The starting design was a 71-residue helical minibinder that lay with its first helix against an oxidoreductase from Actinomycetes, or possibly one domain of that enzyme. All structures and binding effects described here were computed, not measured.

Target sequence: MSTALAAAERPTTTVEETVPHAPADTGARPAVGRAATRLADVDPLELRRTFGHFPQGVVVVAAEVDGRPEGLVASTFTIGVSLEPPLATVAVQHSSTTWPKLAGADTELGVSLIGHGQSELCRKIASKDRESRFTGLRTSIGTGGSITLEGAPVTFTTRIYDQVRAGDHDIVVLELLDLAVEDSAEALVFHQSEFKSLGPLSPEA

Starting binder: SRYTIQEYIQILIFKLILEAGDSPSAEEVIDRLQEAKNADEALEVLEEALDDSENRDVIQEALEDLKERFF

This is the structural model for those sequences.
């Protein structure tokens, strides 16, 4: 079997990495650098704003607990933790009052990626009126008690695989049991404290 | 600015939903922000919430962001 593609001629692959990206550096002393700020010197507000540069999807994690729907909204869901078995993670705060109910019920957990037009559902599920959080929402309930939102771009049925303490959060590892995709739905993105949608990159000139 | 106060209050609400967690004190702040009709009311909600230590950091961020944009 041939081992490598015949590379296009890339005569610049050994180009010295003389990146002339400091064009205005001609009269200035090099600073001590733009080195990373030490975290001991960063106030909590700066840290939170720095995290906001990372675009994230938004999920609802939900299940039926003691005959009632329970769910929480999170932007910390990460796919691709493992393919065999298929694992994902979500980080939940220790202060969460919903997570103990979900974890303690020994149910399967539904995960719904929130779509572009579904931001109002996040508000409802996070509302103070806990009894009406799911009233009127279009949901599917799995035989293991999982709850998923109709119209979501992606849904999973999951179960807790492991849970690991990480500072003021737990990282919850979820085994993915089944999935559904709604091809016509677009994901909601949370970025810099705003909801945004995705678009293709501009064609290259 | 491209946001009205009503649009910006919604941005603050989503920030709190995602970053303050699902605690009773955060839920109360979110509920009161949904009822705020202007920047002064939203400011009052956030300032009163700083007395609750559970979510102080995220509420402080929201408060400073509101002040920078509308005050």
């Amino acid at each position: 079997m041939s081992t490598a593609l015949a590379a296009a001629e890339r005569p610049t692959t050994t180009v010295e990495e003389t990146v002339p990206h400091a064009p205005a550096d001609t009269g200035a002393r090099p600073a001590v650098g733009r080195a990373a700020t030490r975290l001991a010197d960063v106030d909590p507000l700066e840290l939170r704003r720095t995290f906001g540069h990372f675009p994230q999807g938004v999920v609802v994690v939900a299940a039926e607990v003691d005959g009632r729907p329970e769910g929480l909204v999170a932007s910390t869901f990460t796919i691709g933790v493992s393919l065999e078995p298929p694992l994902a993670t979500v980080a939940v705060q220790h202060s969460s009052t919903t997570w103990p109910k979900l974890a303690g019920a020994d149910t399967e957990l539904g995960v719904s990626l929130i779509g572009h037009g579904q931001s109002e559902l996040c508000r409802k599920i996070a509302s103070k009126d806990r009894e009406s959080r799911f009233t009127g929402l279009r949901t599917s309930i799995g035989t293991g008690g999982s709850i998923t939102l109709e119209g979501a771009p992606v849904t999973f049925t999951t179960r807790i695989y492991d849970q690991v303490r990480a500072g003021d959060h737990d990282i919850v590892v979820l085994e993915l049991l089944d999935l559904a995709v709604e091809d016509s739905a677009e994901a909601l993105v949370f970025h810099q404290s705003e909801f945004k949608s995705l678009g293709p990159l501009s064609p290259e000139a | 600015s491209r946001y009205t106060i009503q649009e910006y209050i919604q941005i603050l609400i989503f920030k709190l939903i995602l970053e303050a967690g699902d605690s009773p004190s955060a839920e109360e702040v979110i509920d009161r922000l949904q009822e705020a009709k202007n920047a002064d009311e939203a400011l009052e909600v956030l300032e009163e919430a700083l007395d609750d230590s559970e979510n102080r950091d995220v509420i402080q961020e929201a408060l400073e962001d509101l002040k920078e944009r509308f005050f």

On that first helix, Phe14, Ile17 and Leu18 met a hydrophobic patch that included the target's Val58, Val73, Phe190 and Phe195. In the following loop, Asp22 hydrogen-bonded to target Ser96, Thr97 and Thr98. Acidic residues on the second helix paired with the target's Lys128, Arg130 and Arg133, and others on the fourth with its Arg48 and Arg49. This design was the first baseline, the best so far, on which each mutant was built and against which it was judged.

## Mutant 1: positions 24 and 61

Changing Pro24 to Ala and Glu61 to Gln was predicted to be neutral, so the baseline stood. Alanine only grazed target Thr97, where proline had rested. Glutamine stayed against target Arg49 but gave up Leu45 and the salt bridge to Arg48. Those contacts may have been dispensable, or offset by a new hydrogen bond from binder Glu19 to target Ser193.

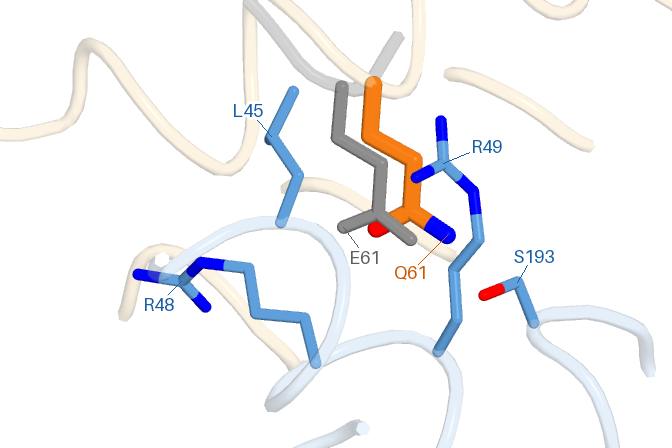
Glu61 to Gln, with the old side chain in gray, the new one in orange, and target Leu45, Arg48 and Arg49 in blue. The close-ups each come from a single predicted structure, whose polar contacts are dashed; the text counts only contacts that most of the models share.

## Mutant 2: positions 17 and 22

With Ile17 to Gln and Asp22 to Tyr, predicted affinity decreased, and neither was kept. Isoleucine had touched target Val73, Arg123 and Ala126, whereas the polar glutamine retained only Ala126. Tyrosine reached target Leu72 and Val73 but lost aspartate's side-chain hydrogen bonds to the Ser96 to Thr98 segment. Either loss could have been responsible.

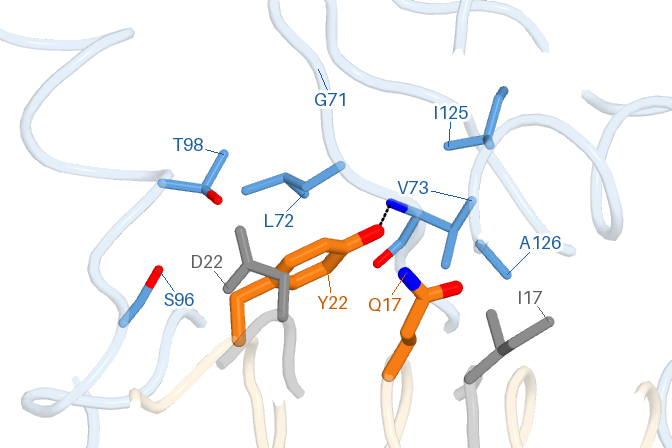
Asp22 to Tyr and Ile17 to Gln, near target Leu72, Val73, Ser96, Thr98 and Ala126.

## Mutant 3: positions 18, 27 and 54

The combination of Leu18 to Ile, Glu27 to Leu and Glu54 to Ile ranked better and became the baseline. Ile18 held on to target Val58, Phe190 and Phe195 while releasing Ala74 and Ser75. Leu27, on the second helix, still lay against target Lys128, without the salt bridges to Arg130 and Arg133. In a loop, Ile54 settled onto target Ser95, which glutamate had only brushed. Better nonpolar fit may have outweighed the lost charge pairs, though no single substitution could be credited.

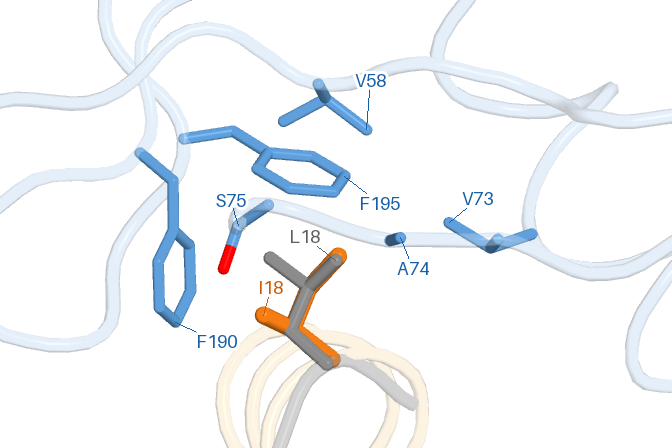
Leu18 to Ile, among target Val58, Ala74, Ser75, Phe190 and Phe195.

## Mutant 4: positions 18 and 21

Ile18 to Leu together with Gly21 to Ile was predicted to be strongly deleterious, and was discarded. Leucine regained target Ala74 and Ser75 but lost Phe195, while Ile21 merely skimmed target Gln93 and Ser95. Glycine allows backbone angles that isoleucine resists, so strain in the binder's loop may have contributed.

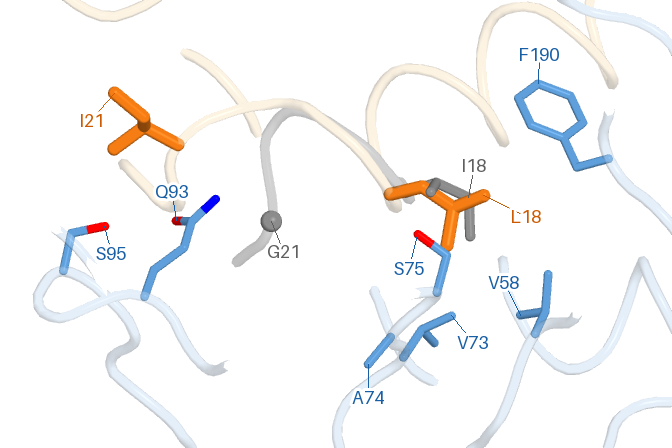
Ile18 to Leu and Gly21 to Ile, with target Val58, Ser75, Gln93, Ser95 and Phe190.

## Mutant 5: positions 14 and 57

Phe14 to Asp and Asp57 to Thr increased predicted affinity, and both were carried forward. Phenylalanine had leaned on target Ser119 and Phe195. Aspartate kept the Phe195 contact and formed a salt bridge with Arg123, suggesting that this edge of the hydrophobic patch suited a negative charge. On the fourth helix, Thr57 kept target Pro44 and added contact with Arg48, which may also have helped.

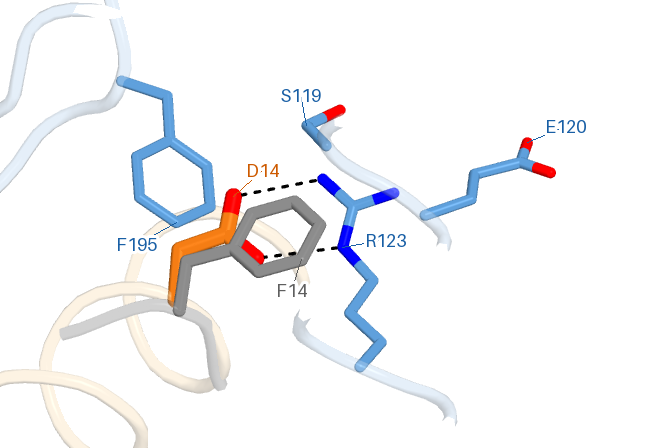
Phe14 to Asp, beside target Ser119, Arg123 and Phe195.

## Mutant 6: positions 18, 55 and 58

A mutant carrying Ile18 to Val, Asn55 to Leu and Val58 to Ala ranked worse and was dropped. One carbon shorter, Val18 no longer reached the target's Val58. The binder's own position 58 largely withdrew from target Arg48, and Leu55 lost asparagine's faint contact with target Gln93. Looser packing was a plausible cause.

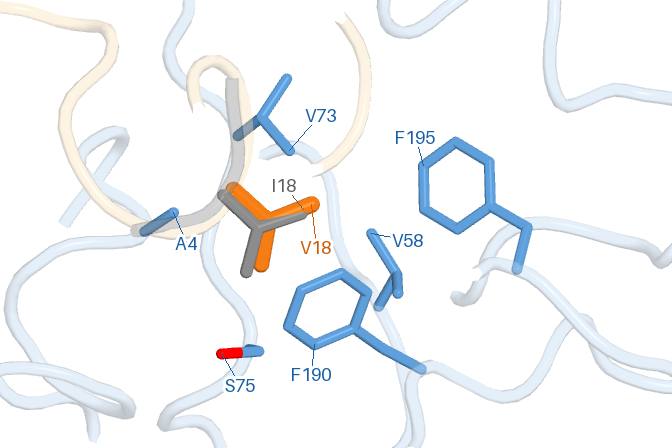
Ile18 to Val, facing target Val58, Phe190 and Phe195.

## Mutant 7: positions 19, 31 and 42

Glu19 to Asp, Asp31 to Ala and Ala42 to Val left predicted affinity about the same, and the baseline remained. Asp19, on the first helix, preserved the salt bridge to target Arg48 but not the hydrogen bond to Ser193. Ala31 still touched target Lys128, and position 42, on the third helix, had no lasting target contact in either form.

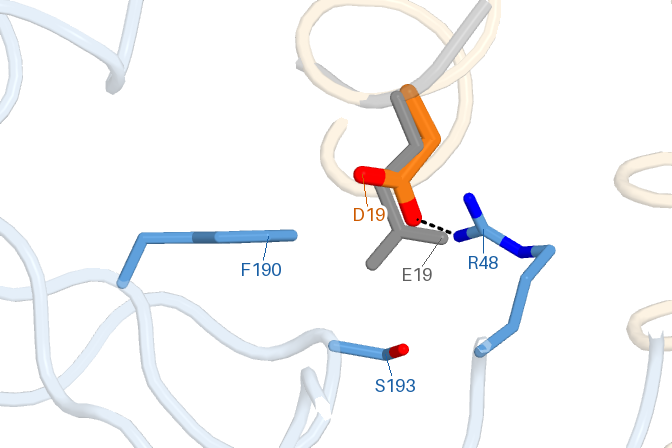
Glu19 to Asp, with target Arg48, Phe190 and Ser193.

## Mutant 8: positions 11 and 18

For Ile11 to Lys with Ile18 to Thr, the predicted effect was strongly negative, and the pair was rejected. Lysine added a salt bridge to the existing contact with target Glu194. Threonine, however, lost target Val58 and Phe195, keeping only Phe190. Its small size and polar hydroxyl probably suited that hydrophobic surface poorly.

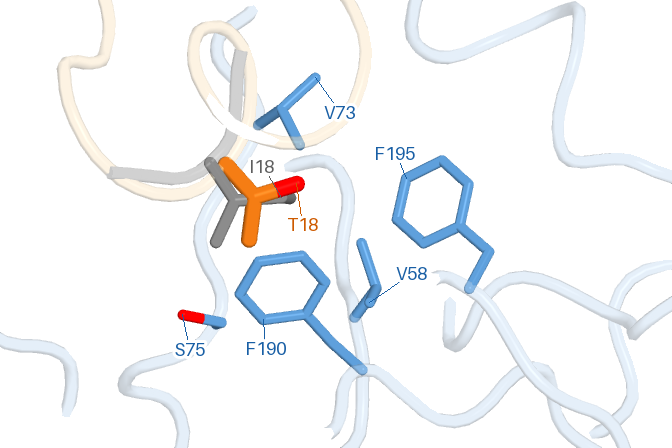
Ile18 to Thr, near target Val58, Phe190 and Phe195.

## Mutant 9: positions 10 and 24

Gln10 to Leu with Pro24 to Ala was predicted to be beneficial, giving a new baseline. Leucine lay against target Arg123 as glutamine had, and alanine eased away from target Thr97, so the direct contacts explained little. The benefit may have come from neighbors: binder Ile13 gained contact with target Arg123, Leu27 met target Ala126, and Asp22 recovered a backbone-to-backbone hydrogen bond with Thr97.

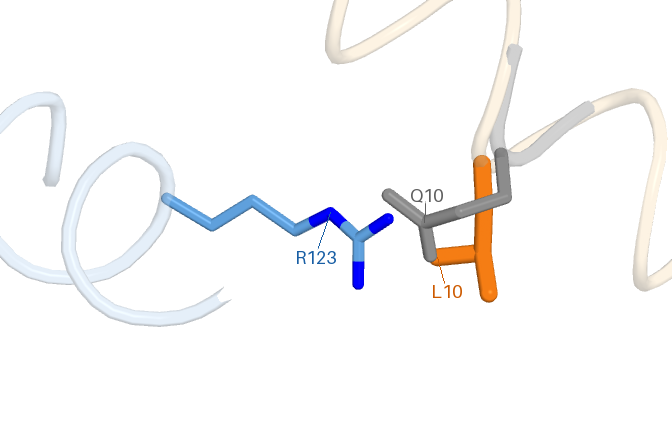
Gln10 to Leu, alongside target Arg123.

## Mutant 10: positions 10 and 57

Leu10 to Gln plus Thr57 to Ser ranked about level with the baseline, which was retained. Glutamine kept the contact with target Arg123 and added a hydrogen bond, while serine traded packing against target Pro44 for a hydrogen bond to Arg48. This cautioned against crediting Leu10 alone for the preceding gain.

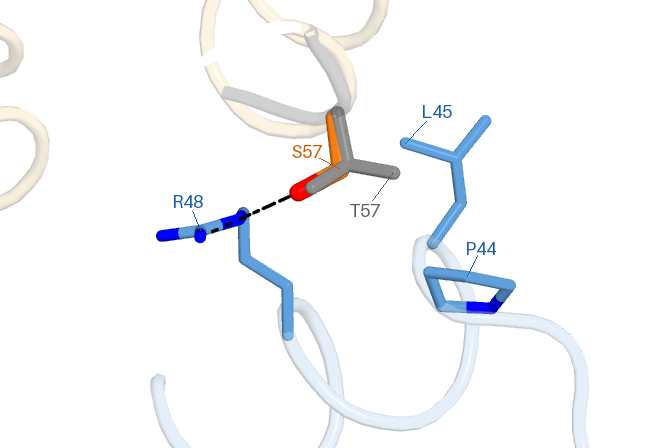
Thr57 to Ser, by target Pro44, Leu45 and Arg48.

## Mutant 11: positions 11 and 22

After Ile11 to Trp and Asp22 to Pro, predicted affinity decreased sharply, and both were set aside. Tryptophan exchanged contact with target Glu194 for a hydrogen bond to the Ser193 backbone. Proline touched target Leu72 and kept a backbone bond to Thr97 but, lacking a carboxylate, lost the rest of aspartate's network. That loss was a likely contributor.

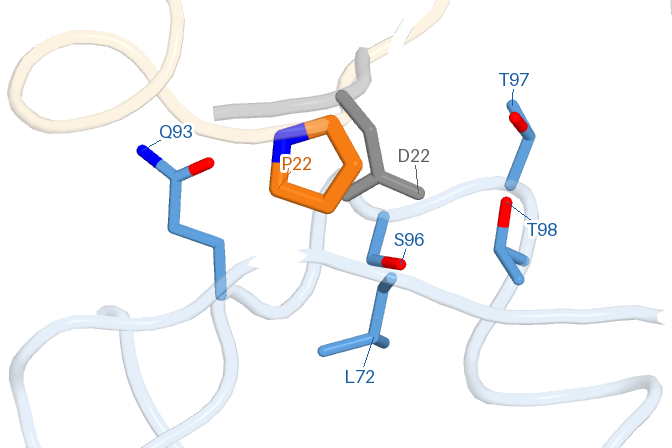
Asp22 to Pro, with target Leu72, Ser96, Thr97 and Thr98.

## Mutant 12: positions 28 and 34

The second-helix substitutions Glu28 to Asp and Gln34 to Met were predicted to be neutral and were not adopted. The shorter acid still paired with target Lys128. Methionine made fuller contact with target Arg123 than glutamine had, to no evident advantage.

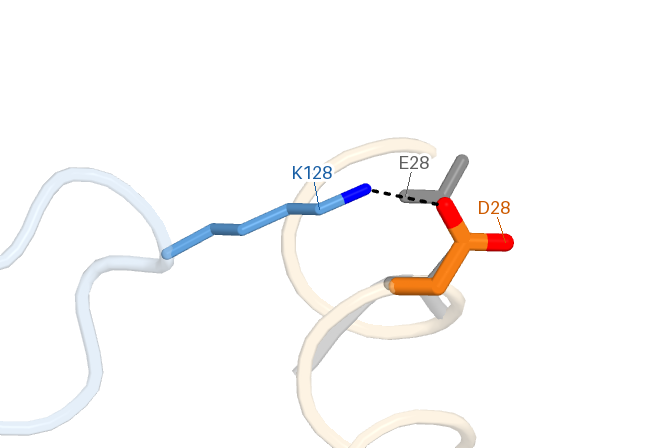
Glu28 to Asp, opposite target Lys128.

## Mutant 13: positions 10, 14 and 15

Together, Leu10 to Lys, Asp14 to Phe and Lys15 to Gln ranked worse, leaving the baseline in place. Lys10 lost contact with target Arg123, perhaps through charge repulsion. Phe14 regained target Ser119 but forfeited the salt bridge to that same arginine, and Gln15 lost lysine's hydrogen bond to target Ser193.

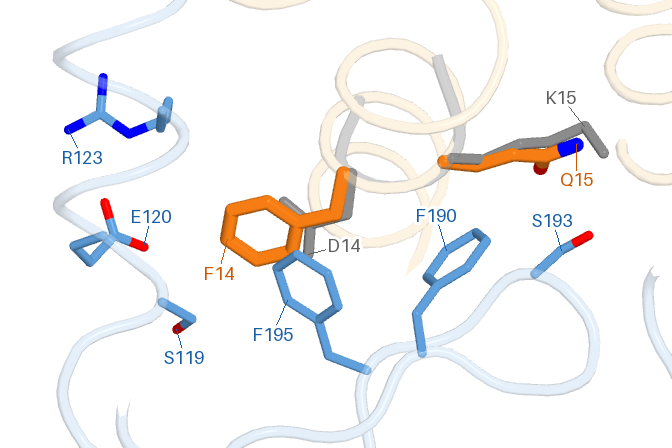
Asp14 to Phe and Lys15 to Gln, near target Ser119, Arg123, Ser193 and Phe195.

## Mutant 14: positions 14 and 31

Asp14 to Tyr and Asp31 to Glu had a large negative predicted effect and were not kept. Glu31 preserved the salt bridge with target Lys128, which pointed toward position 14. Tyrosine spread across target Val58, Ser119, Cys122, Leu188, Phe190 and Phe195, yet the Arg123 salt bridge vanished, and binder Tyr3, Ile11 and Ile13 lost contacts. The bulky ring may have displaced the first helix.

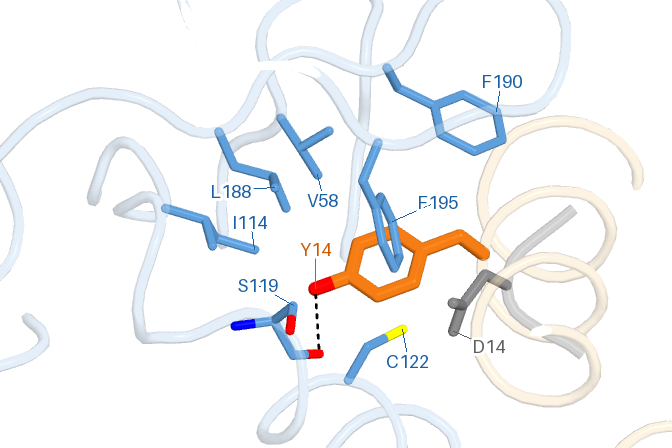
Asp14 to Tyr, among target Val58, Ser119, Cys122, Leu188, Phe190 and Phe195.

## Mutant 15: positions 14 and 64

Asp14 to Trp with Glu64 to Thr ranked far worse, so the baseline held. Tryptophan contacted a broad target surface, including Val58, Val73, Ile114 and Cys122, but the Arg123 salt bridge was lost, as were contacts from binder Ile11, Ile13 and Lys15. Bulk again seemed a poor exchange for charge, although Thr64, on the fourth helix, also gave up a salt bridge to target Arg49.

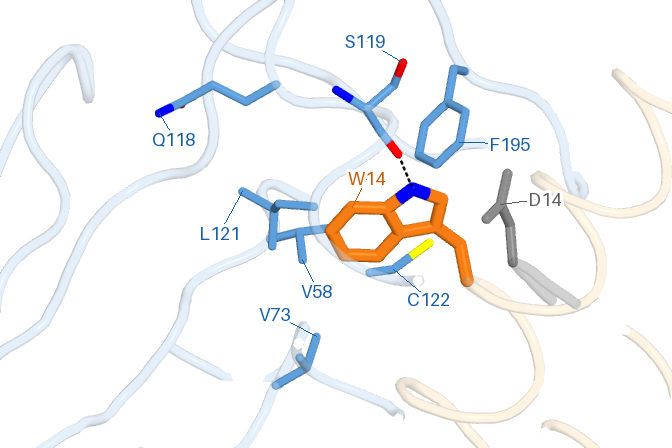
Asp14 to Trp, among target Val58, Val73, Ser119, Cys122 and Phe195.

## The resulting design

The best design overall was mutant 9, which ranked far better than the start and had a confidently predicted interface. It carried Gln10 to Leu, Phe14 to Asp, Leu18 to Ile, Pro24 to Ala, Glu27 to Leu, Glu54 to Ile and Asp57 to Thr.

Final binder: SRYTIQEYILILIDKLIIEAGDSASALEVIDRLQEAKNADEALEVLEEALDDSINRTVIQEALEDLKERFF

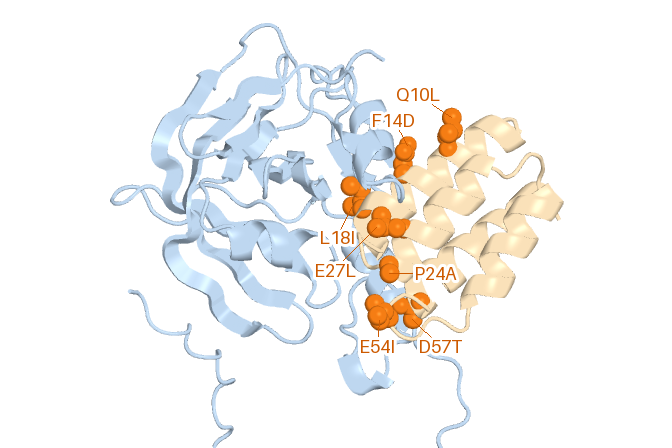
The whole final complex, with the target in pale blue, the binder in pale orange and side chains that differ from the start as orange spheres.

Because substitutions always came in groups, the preferences at single positions remained inferences. On the binder's first helix, the predictions favored a small acid at 14 to pair with target Arg123, a hydrophobic residue at 17, and isoleucine at 18 against target Val58, Phe190 and Phe195. In the next loop they favored Asp22, hydrogen-bonded to target Ser96 through Thr98. Around this core, the best design set nonpolar side chains at 10, 11, 27 and 54, and acids facing target Lys128 and Arg49, although positions 10, 19, 28, 31 and 61 tolerated change.

The predictions disfavored aromatic rings at 14, smaller or polar residues or a return to leucine at 18, isoleucine in place of Gly21, and loss of the carboxylate at 22. Overall, they favored side chains matched to the local charge and shape over larger ones that simply touched more of the target.